# Reshaping a minibinder for a Plasmodiidae PH domain protein

The starting design was a 68-residue minibinder, two helices joined by a long acidic loop, set against a PH domain-containing protein from Plasmodiidae. Every structure and binding effect described here was computed, not measured.

Target sequence: MFKMEIVNEGWVFKQSKYLKRLRKRYIILTKNFICSFKSEYYQGEKPTEILYLNKFTELTSMDDIRKIKSISSELGLEDIHLFNVCYNNRKILFATMDKDEKNKWIRHISKQMIRPTVLVNE

Starting binder: QSMSLEEALEAAADDLQTLQDEREAEEAAAGKGDDDDDDDDEENFTPTEWIAMILFFALLALLNKQKQ

Here is the predicted structure of the unmutated complex.
Amino acid sequence: MFKMEIVNEGWVFKQSKYLKRLRKRYIILTKNFICSFKSEYYQGEKPTEILYLNKFTELTSMDDIRKIKSISSELGLEDIHLFNVCYNNRKILFATMDKDEKNKWIRHISKQMIRPTVLVNE
Amino acid sequence: QSMSLEEALEAAADDLQTLQDEREAEEAAAGKGDDDDDDDDEENFTPTEWIAMILFFALLALLNKQKQ
């Protein structure tokens, strides 16, 4: 089995652009962008948002207990795991229900973010 | 000399980004905030952006099929 074009995909909770609420989204990560959808049957569907990786400036784990409790209460879920990105000066929060999923997202996104940096040596 | 599927996919992604940048620039210049809040707070893509997305995901599906 090969992961050639889609680096990672799955359901996460993603903070929305205008209302800043966590929405359940099916996310796909490619070498070029993250695309969010309302459905796992995303082919032929209009995405809810496209986030271009060359505009990402930060990727961080969110380990603040108060923030975790706040999001847990909002979602009605326990044992959630948070990370966020800074995209085009906008901070976008993501939540998963599995620590391994959080770590996998961070690993895959960070790998795509650094691929051109080594070549430029700046 | 045909473009590989990976090269076509990267070109399609670049085209999508360009279209989005152009839309956002036009909206800023026009001073329009006519985005309604739809039920899921979604971005409003132009028809041209939508066509470019369809092309991108068709290429992505084709590349995934290549491994069969």
């Amino acid at each position: 089995m090969f992961k050639m074009e889609i680096v990672n995909e799955g359901w996460v909770f993603k903070q929305s652009k205008y209302l800043k609420r966590l929405r359940k989204r099916y996310i796909i990560l490619t070498k070029n962008f993250i695309c969010s959808f309302k459905s796992e049957y995303y082919q032929g569907e209009k995405p809810t948002e496209i986030l271009y990786l060359n505009k990402f400036t930060e990727l961080t784990s969110m380990d603040d207990i108060r923030k975790i409790k706040s999001i847990s209460s909002e979602l009605g879920l326990e044992d959630i795991h948070l990370f966020n990105v800074c995209y085009n000066n906008r901070k976008i929060l993501f939540a998963t229900m599995d620590k391994d999923e959080k770590n996998k997202w961070i690993r895959h996104i960070s790998k795509q973010m650094i691929r051109p940096t080594v070549l430029v040596n700046e | 000399q045909s473009m590989s599927l990976e090269e076509a996919l990267e070109a399609a992604a670049d085209d999508l980004q360009t279209l989005q940048d152009e839309r956002e620039a036009e909206e800023a210049a026009a001073g329009k905030g006519d985005d309604d809040d739809d039920d899921d707070d979604e971005e409003n893509f132009t028809p041209t952006e939508w066509i470019a997305m369809i092309l991108f995901f068709a290429l992505l599906a084709l590349l995934n099929k290549q491994k069969q």

The binder's first helix lay against the target's N32, Y52, N54 and K55. Its loop reached the target's basic K17, R25 and K38, then followed the stretch from K46 to I50. The second helix covered the target's P47, I50, F33 and C35 and ended near its N-terminus. Each mutant was compared with the parent sequence, the best design up to that point.

## 1. N64->Q

The binder's N64, late in the second helix, had no lasting contact with the target. With N64->Q, the modelled interface improved, and the mutant became the parent sequence.

Q64 hydrogen-bonded to the backbone of the target's M1 and rested against its F2. Glutamine offers the same amide one carbon farther out, which probably supplied the necessary reach.

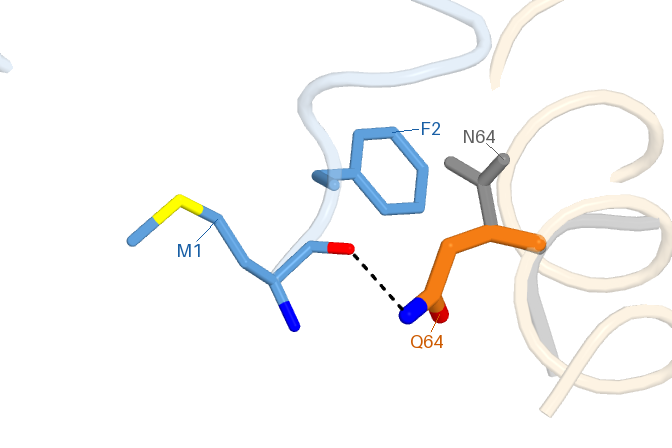
N64->Q near the target's M1 and F2, with the old side chain gray, the new one orange and target residues blue. These views use one predicted model apiece and draw its polar contacts as dashes; the description keeps to bonds found in a majority of the models.

## 2. F45->K and M53->I

The binder's loop residue F45 lay across the target's K46, P47, E49 and I50, while M53 in the second helix touched the same P47 and I50. The mutant was far less likely to bind, by the model, and was dropped.

No reliable bound arrangement emerged. Lysine may have suited this partly nonpolar patch badly, but the paired replacements left the cause open.

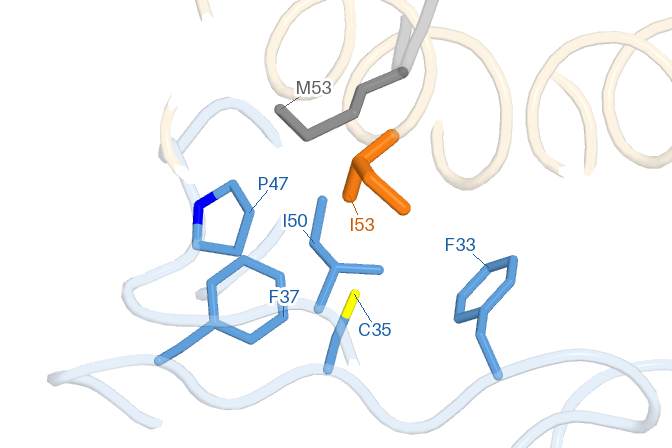
M53->I with the target's F33, C35, F37, P47 and I50.

## 3. D34->G and F56->Y

In the binder's loop, D34 had no regular partner; in its second helix, F56 leaned on the target's F33. This pair gave a much better predicted binder, and both replacements were kept.

Y56 stayed against F33 and added hydrogen bonds to the target's T30 and N32, while G34 remained free. A hydroxyl that satisfies polar neighbors without sacrificing ring packing is a plausible explanation, though the glycine may have contributed.

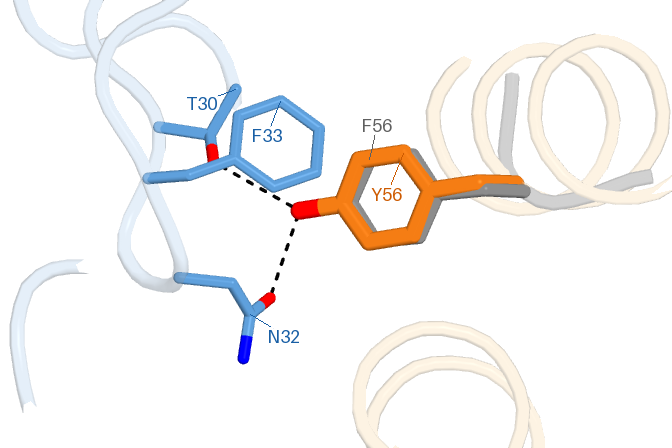
F56->Y beside the target's T30, N32 and F33.

## 4. E43->Y and F45->S

The binder's E43 formed a salt bridge with the target's K17 and a backbone hydrogen bond with T48, though it sat near the like-charged E49. F45 covered the target's P47 through I50. The modelled interaction got weaker, so the parent sequence stayed.

Y43 took over that surface but lacked both polar links, and S45 only grazed the target's K46. The binder's E42 also lost its salt bridge to the target's K38. Relocating the ring apparently did not repay these losses.

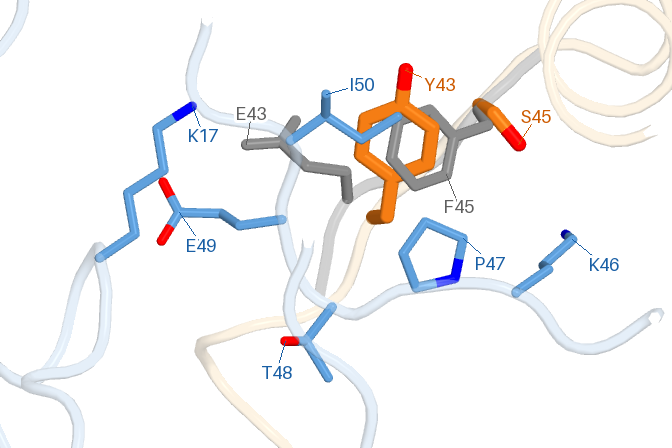
E43->Y and F45->S with the target's K17 and K46 through I50.

## 5. L9->V and L63->Y

The binder's L9, in the first helix, only brushed the target's K31 and N32; L63, in the second, rested on the target's E5. The result was expected to be a weaker binder and was set aside.

V9 was just as peripheral, while Y63 left E5 and skimmed K31. The binder's L60 lost E5 too, suggesting that the bulky tyrosine may have disturbed this end of the helix.

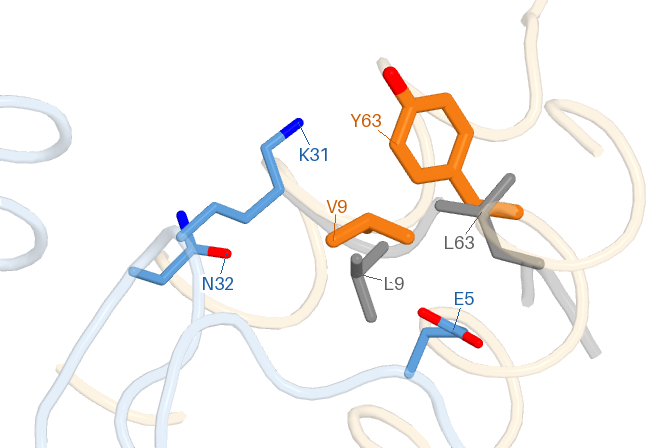
L9->V and L63->Y near the target's E5, K31 and N32.

## 6. E10->D and F45->W

The binder's E10, in the first helix, hydrogen-bonded to the target's N32, and F45 still covered the target's P47 through I50. By the model, this mutant was more likely to bind, and it became the parent sequence.

D10 kept the N32 bond and gained a salt bridge with the target's K31. W45 spread over the target's K46, P47, E49 and I50 and hydrogen-bonded to the P47 backbone. Tryptophan brings a broad ring and a hydrogen-bond donor that phenylalanine lacks, but either replacement could have helped.

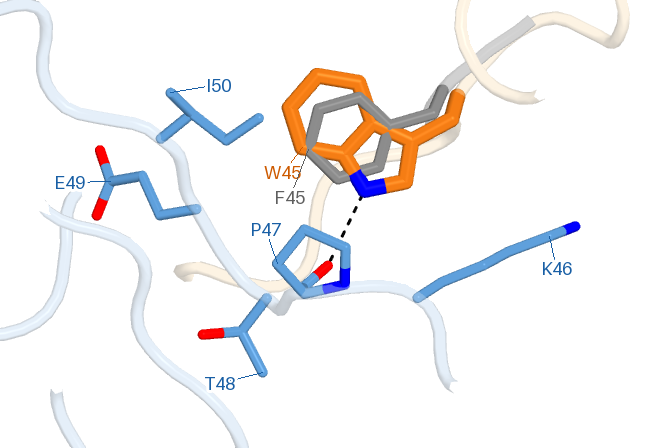
F45->W against the target's K46 through I50.

## 7. D39->N, I54->N and A61->K

The binder's loop residue D39 made a salt bridge with the target's K38, whereas I54 and A61 in the second helix had no steady partners. The modelled interface deteriorated, and none of the replacements was retained.

No new side chain engaged the target. The backbone bond from the binder's E43 to the target's T48 vanished, as did W45's bond to the target's P47. Neutralizing D39 may have loosened the loop, although it was not tested alone.

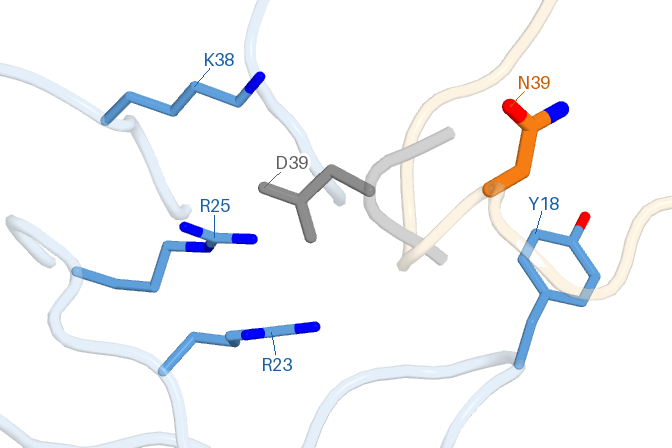
D39->N with the target's Y18, R23, R25 and K38.

## 8. L9->R, D36->N and M53->I

The binder's L9 now touched the target's K31, D36 was free in the loop, and M53 sat on the target's P47 and I50. Together, the replacements made the modelled interaction stronger, and all were carried forward.

R9 formed a salt bridge with the target's E5 and a hydrogen bond with N32, perhaps outweighing repulsion from nearby K31. N36 stayed free, and I53 preserved methionine's contacts. Isoleucine's fit here made F45->K the likelier problem in mutant 2.

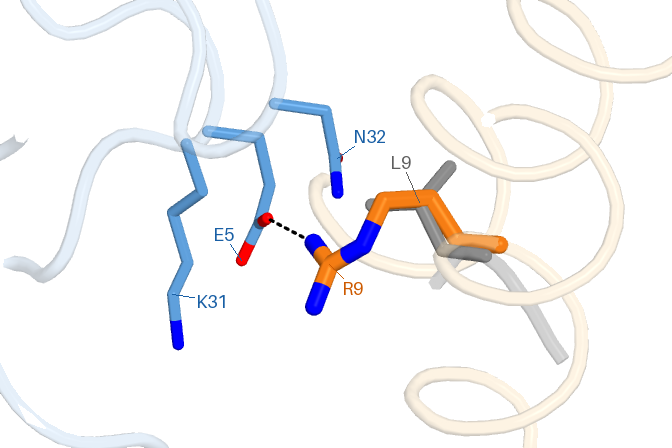
L9->R among the target's E5, K31 and N32.

## 9. E24->K, D37->E and A61->K

The binder's E24, in the first helix, paired with the target's K17; D37 and A61 had no persistent contacts. The mutant was about as likely to bind, by the model, and the parent sequence stood.

None of the new residues held the target. The K17 salt bridge seemed dispensable, perhaps offset by a new one between the binder's E42 and the target's R25.

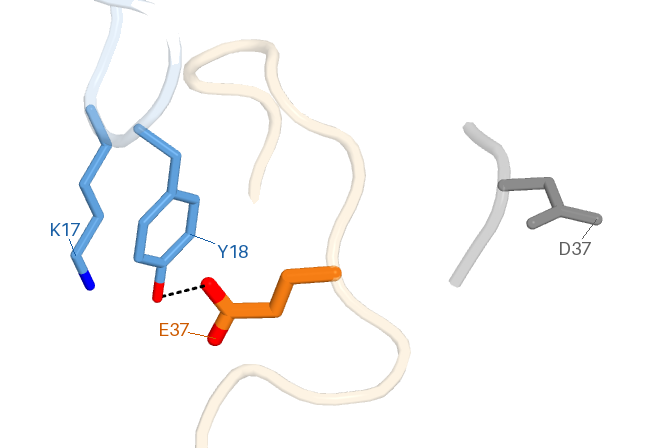
D37->E near the target's K17 and Y18.

## 10. M3->L, P47->A and W50->M

Neither the binder's M3 nor its P47 engaged the target, but W50 in the second helix lay on the target's G44, E45 and K46. The modelled interface was essentially unchanged, and the replacements were not adopted.

L3 and A47 stayed free, and M50 retained only K46. Meanwhile, the binder's F57 picked up the target's F33, F37 and Y42, possibly compensating.

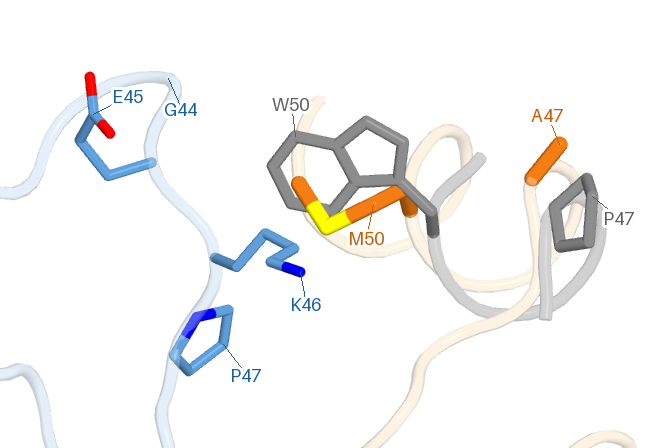
The binder's W50->M and P47->A with the target's G44 through P47.

## 11. L16->Y and E24->A

Both sites lay in the binder's first helix, L16 against the target's Y52 and E24 paired with its K17. This was a far poorer predicted binder and was discarded.

The model could not place it with confidence. Since mutant 9 had tolerated losing E24, suspicion fell on tyrosine at 16, which may have been too bulky.

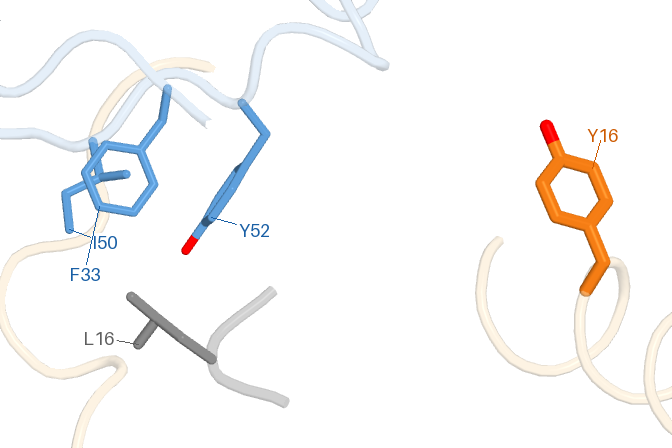
L16->Y, overlaid on the parent's pose, with the target's F33, I50 and Y52.

## 12. L16->G

Here the binder's L16, resting on the target's Y52, was replaced alone. The mutant was expected to be a much weaker binder, leaving the parent sequence in place.

Again, no dependable pose appeared. Glycine removes the packing side chain and tends to destabilize helices. Taken with the tyrosine result, this suggested a need for a medium-sized, nonpolar helix former.

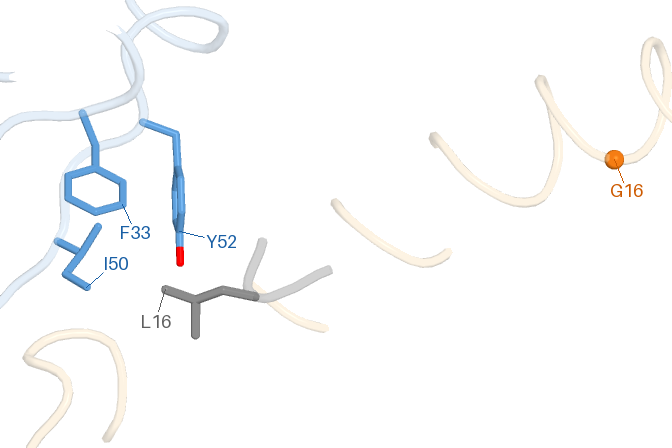
L16->G, overlaid on the parent's pose, with the target's F33, I50 and Y52.

## 13. T18->V and L63->I

The binder's T18, in the first helix, had no stable contact, and L63 touched the target's E5. The modelled interaction held about level, so neither replacement was kept.

V18 remained free and I63 still met E5. The binder's Q64 lost E5 while its F57 and L60 gained the target's F2, perhaps an even trade.

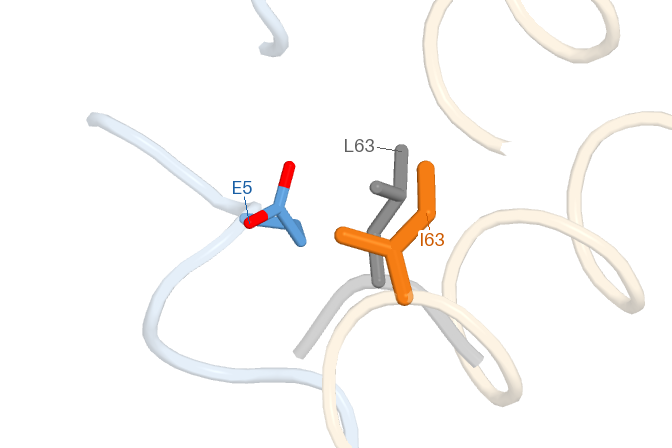
L63->I beside the target's E5.

## 14. Q17->Y, D41->L and E43->D

The binder's Q17 lay on the target's Y52 and K55 and hydrogen-bonded to N54. In the loop, D41 formed salt bridges with the target's K14 and R25 and bonded to the K17 backbone, while E43 held the T48 backbone. The modelled interface deteriorated sharply, and the mutant was dropped.

Y17 kept its packing but bonded to K55 instead, and the binder's D21 lost its salt bridge to that lysine. D43 retained T48 and paired with K17. L41 lost its hold entirely, though the binder's E42 took over some partners. Putting leucine at such a charged site was a likely cost, but was not isolated.

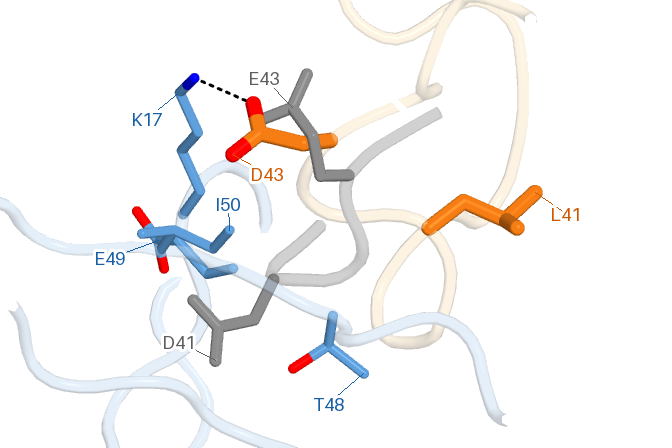
D41->L and E43->D with the target's K17, T48, E49 and I50.

## 15. D35->G and L63->I

The binder's loop residue D35 had no consistent partner, while L63 rested on the target's E5. The mutant was a comparable predicted binder and did not displace the parent sequence.

G35 stayed free and I63 kept E5, although the binder's Q64 again lost its bond to the E5 backbone. Isoleucine seemed an adequate substitute for leucine.

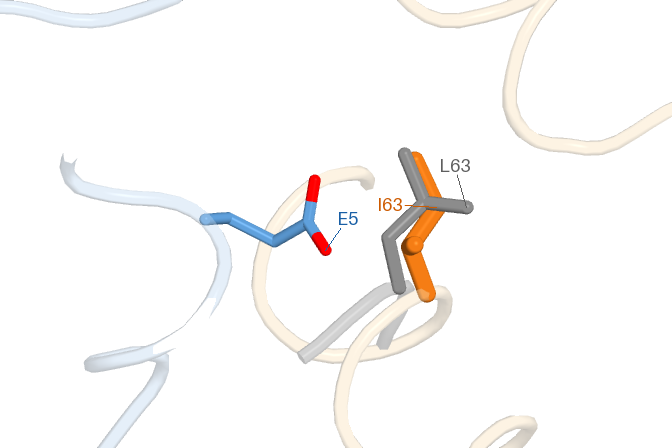
L63->I next to the target's E5.

## 16. D35->G

The binder's unengaged D35 was now replaced by itself. The modelled interaction was neither stronger nor weaker to any clear degree, and the parent sequence remained.

G35 found no partner either, suggesting that this loop charge contributed little.

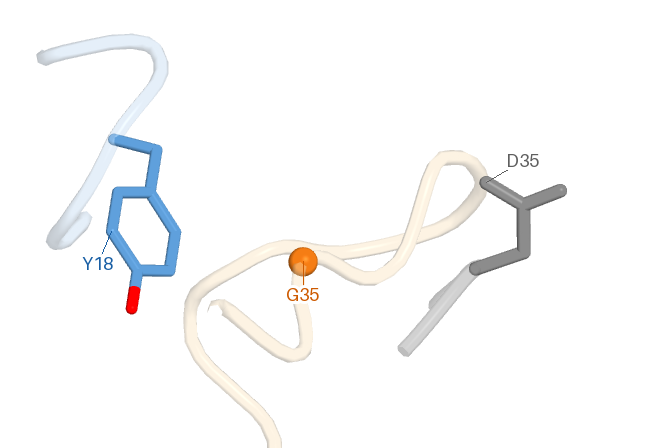
D35->G near the target's Y18.

## What the predictions favored

The best design was mutant 8, carrying L9->R, E10->D, D34->G, D36->N, F45->W, M53->I, F56->Y and N64->Q. It had a confidently modelled interface and was expected to be a much stronger binder than the starting design.

Final binder: QSMSLEEARDAAADDLQTLQDEREAEEAAAGKGGDNDDDDDEENWTPTEWIAIILYFALLALLQKQKQ

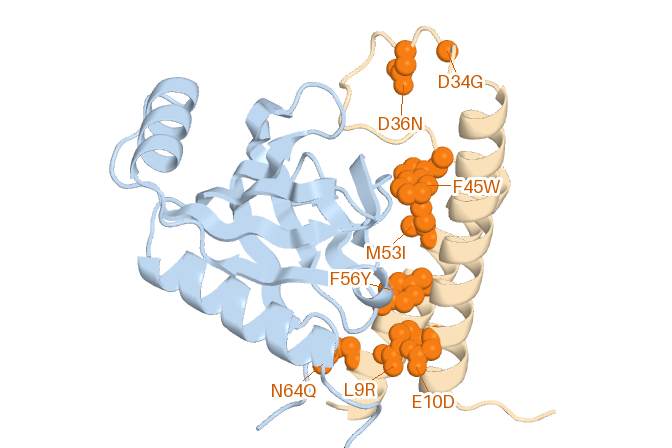
The final complex, with the target pale blue, the binder pale orange and the changed side chains as orange spheres.

The predictions favored leucine at binder position 16 against the target's Y52, a large aromatic at 45 over the target's K46 to I50, and a nonpolar residue at 53 beside it. Polar reach seemed useful too: tyrosine at 56 for the target's T30 and N32, glutamine at 64 for its N-terminal backbone, and arginine at 9 with aspartate at 10 around its E5, K31 and N32. Of these gains, only glutamine's was isolated.

Acidic residues at binder positions 39 to 43 suited the target's lysines and arginines, whereas the charges at 24 and 35 appeared expendable. The predictions argued against glycine at 16 and, from combined replacements, against tyrosine at 16 or 63, lysine or serine at 45, and removing the negative charge at 39, 41 or 43.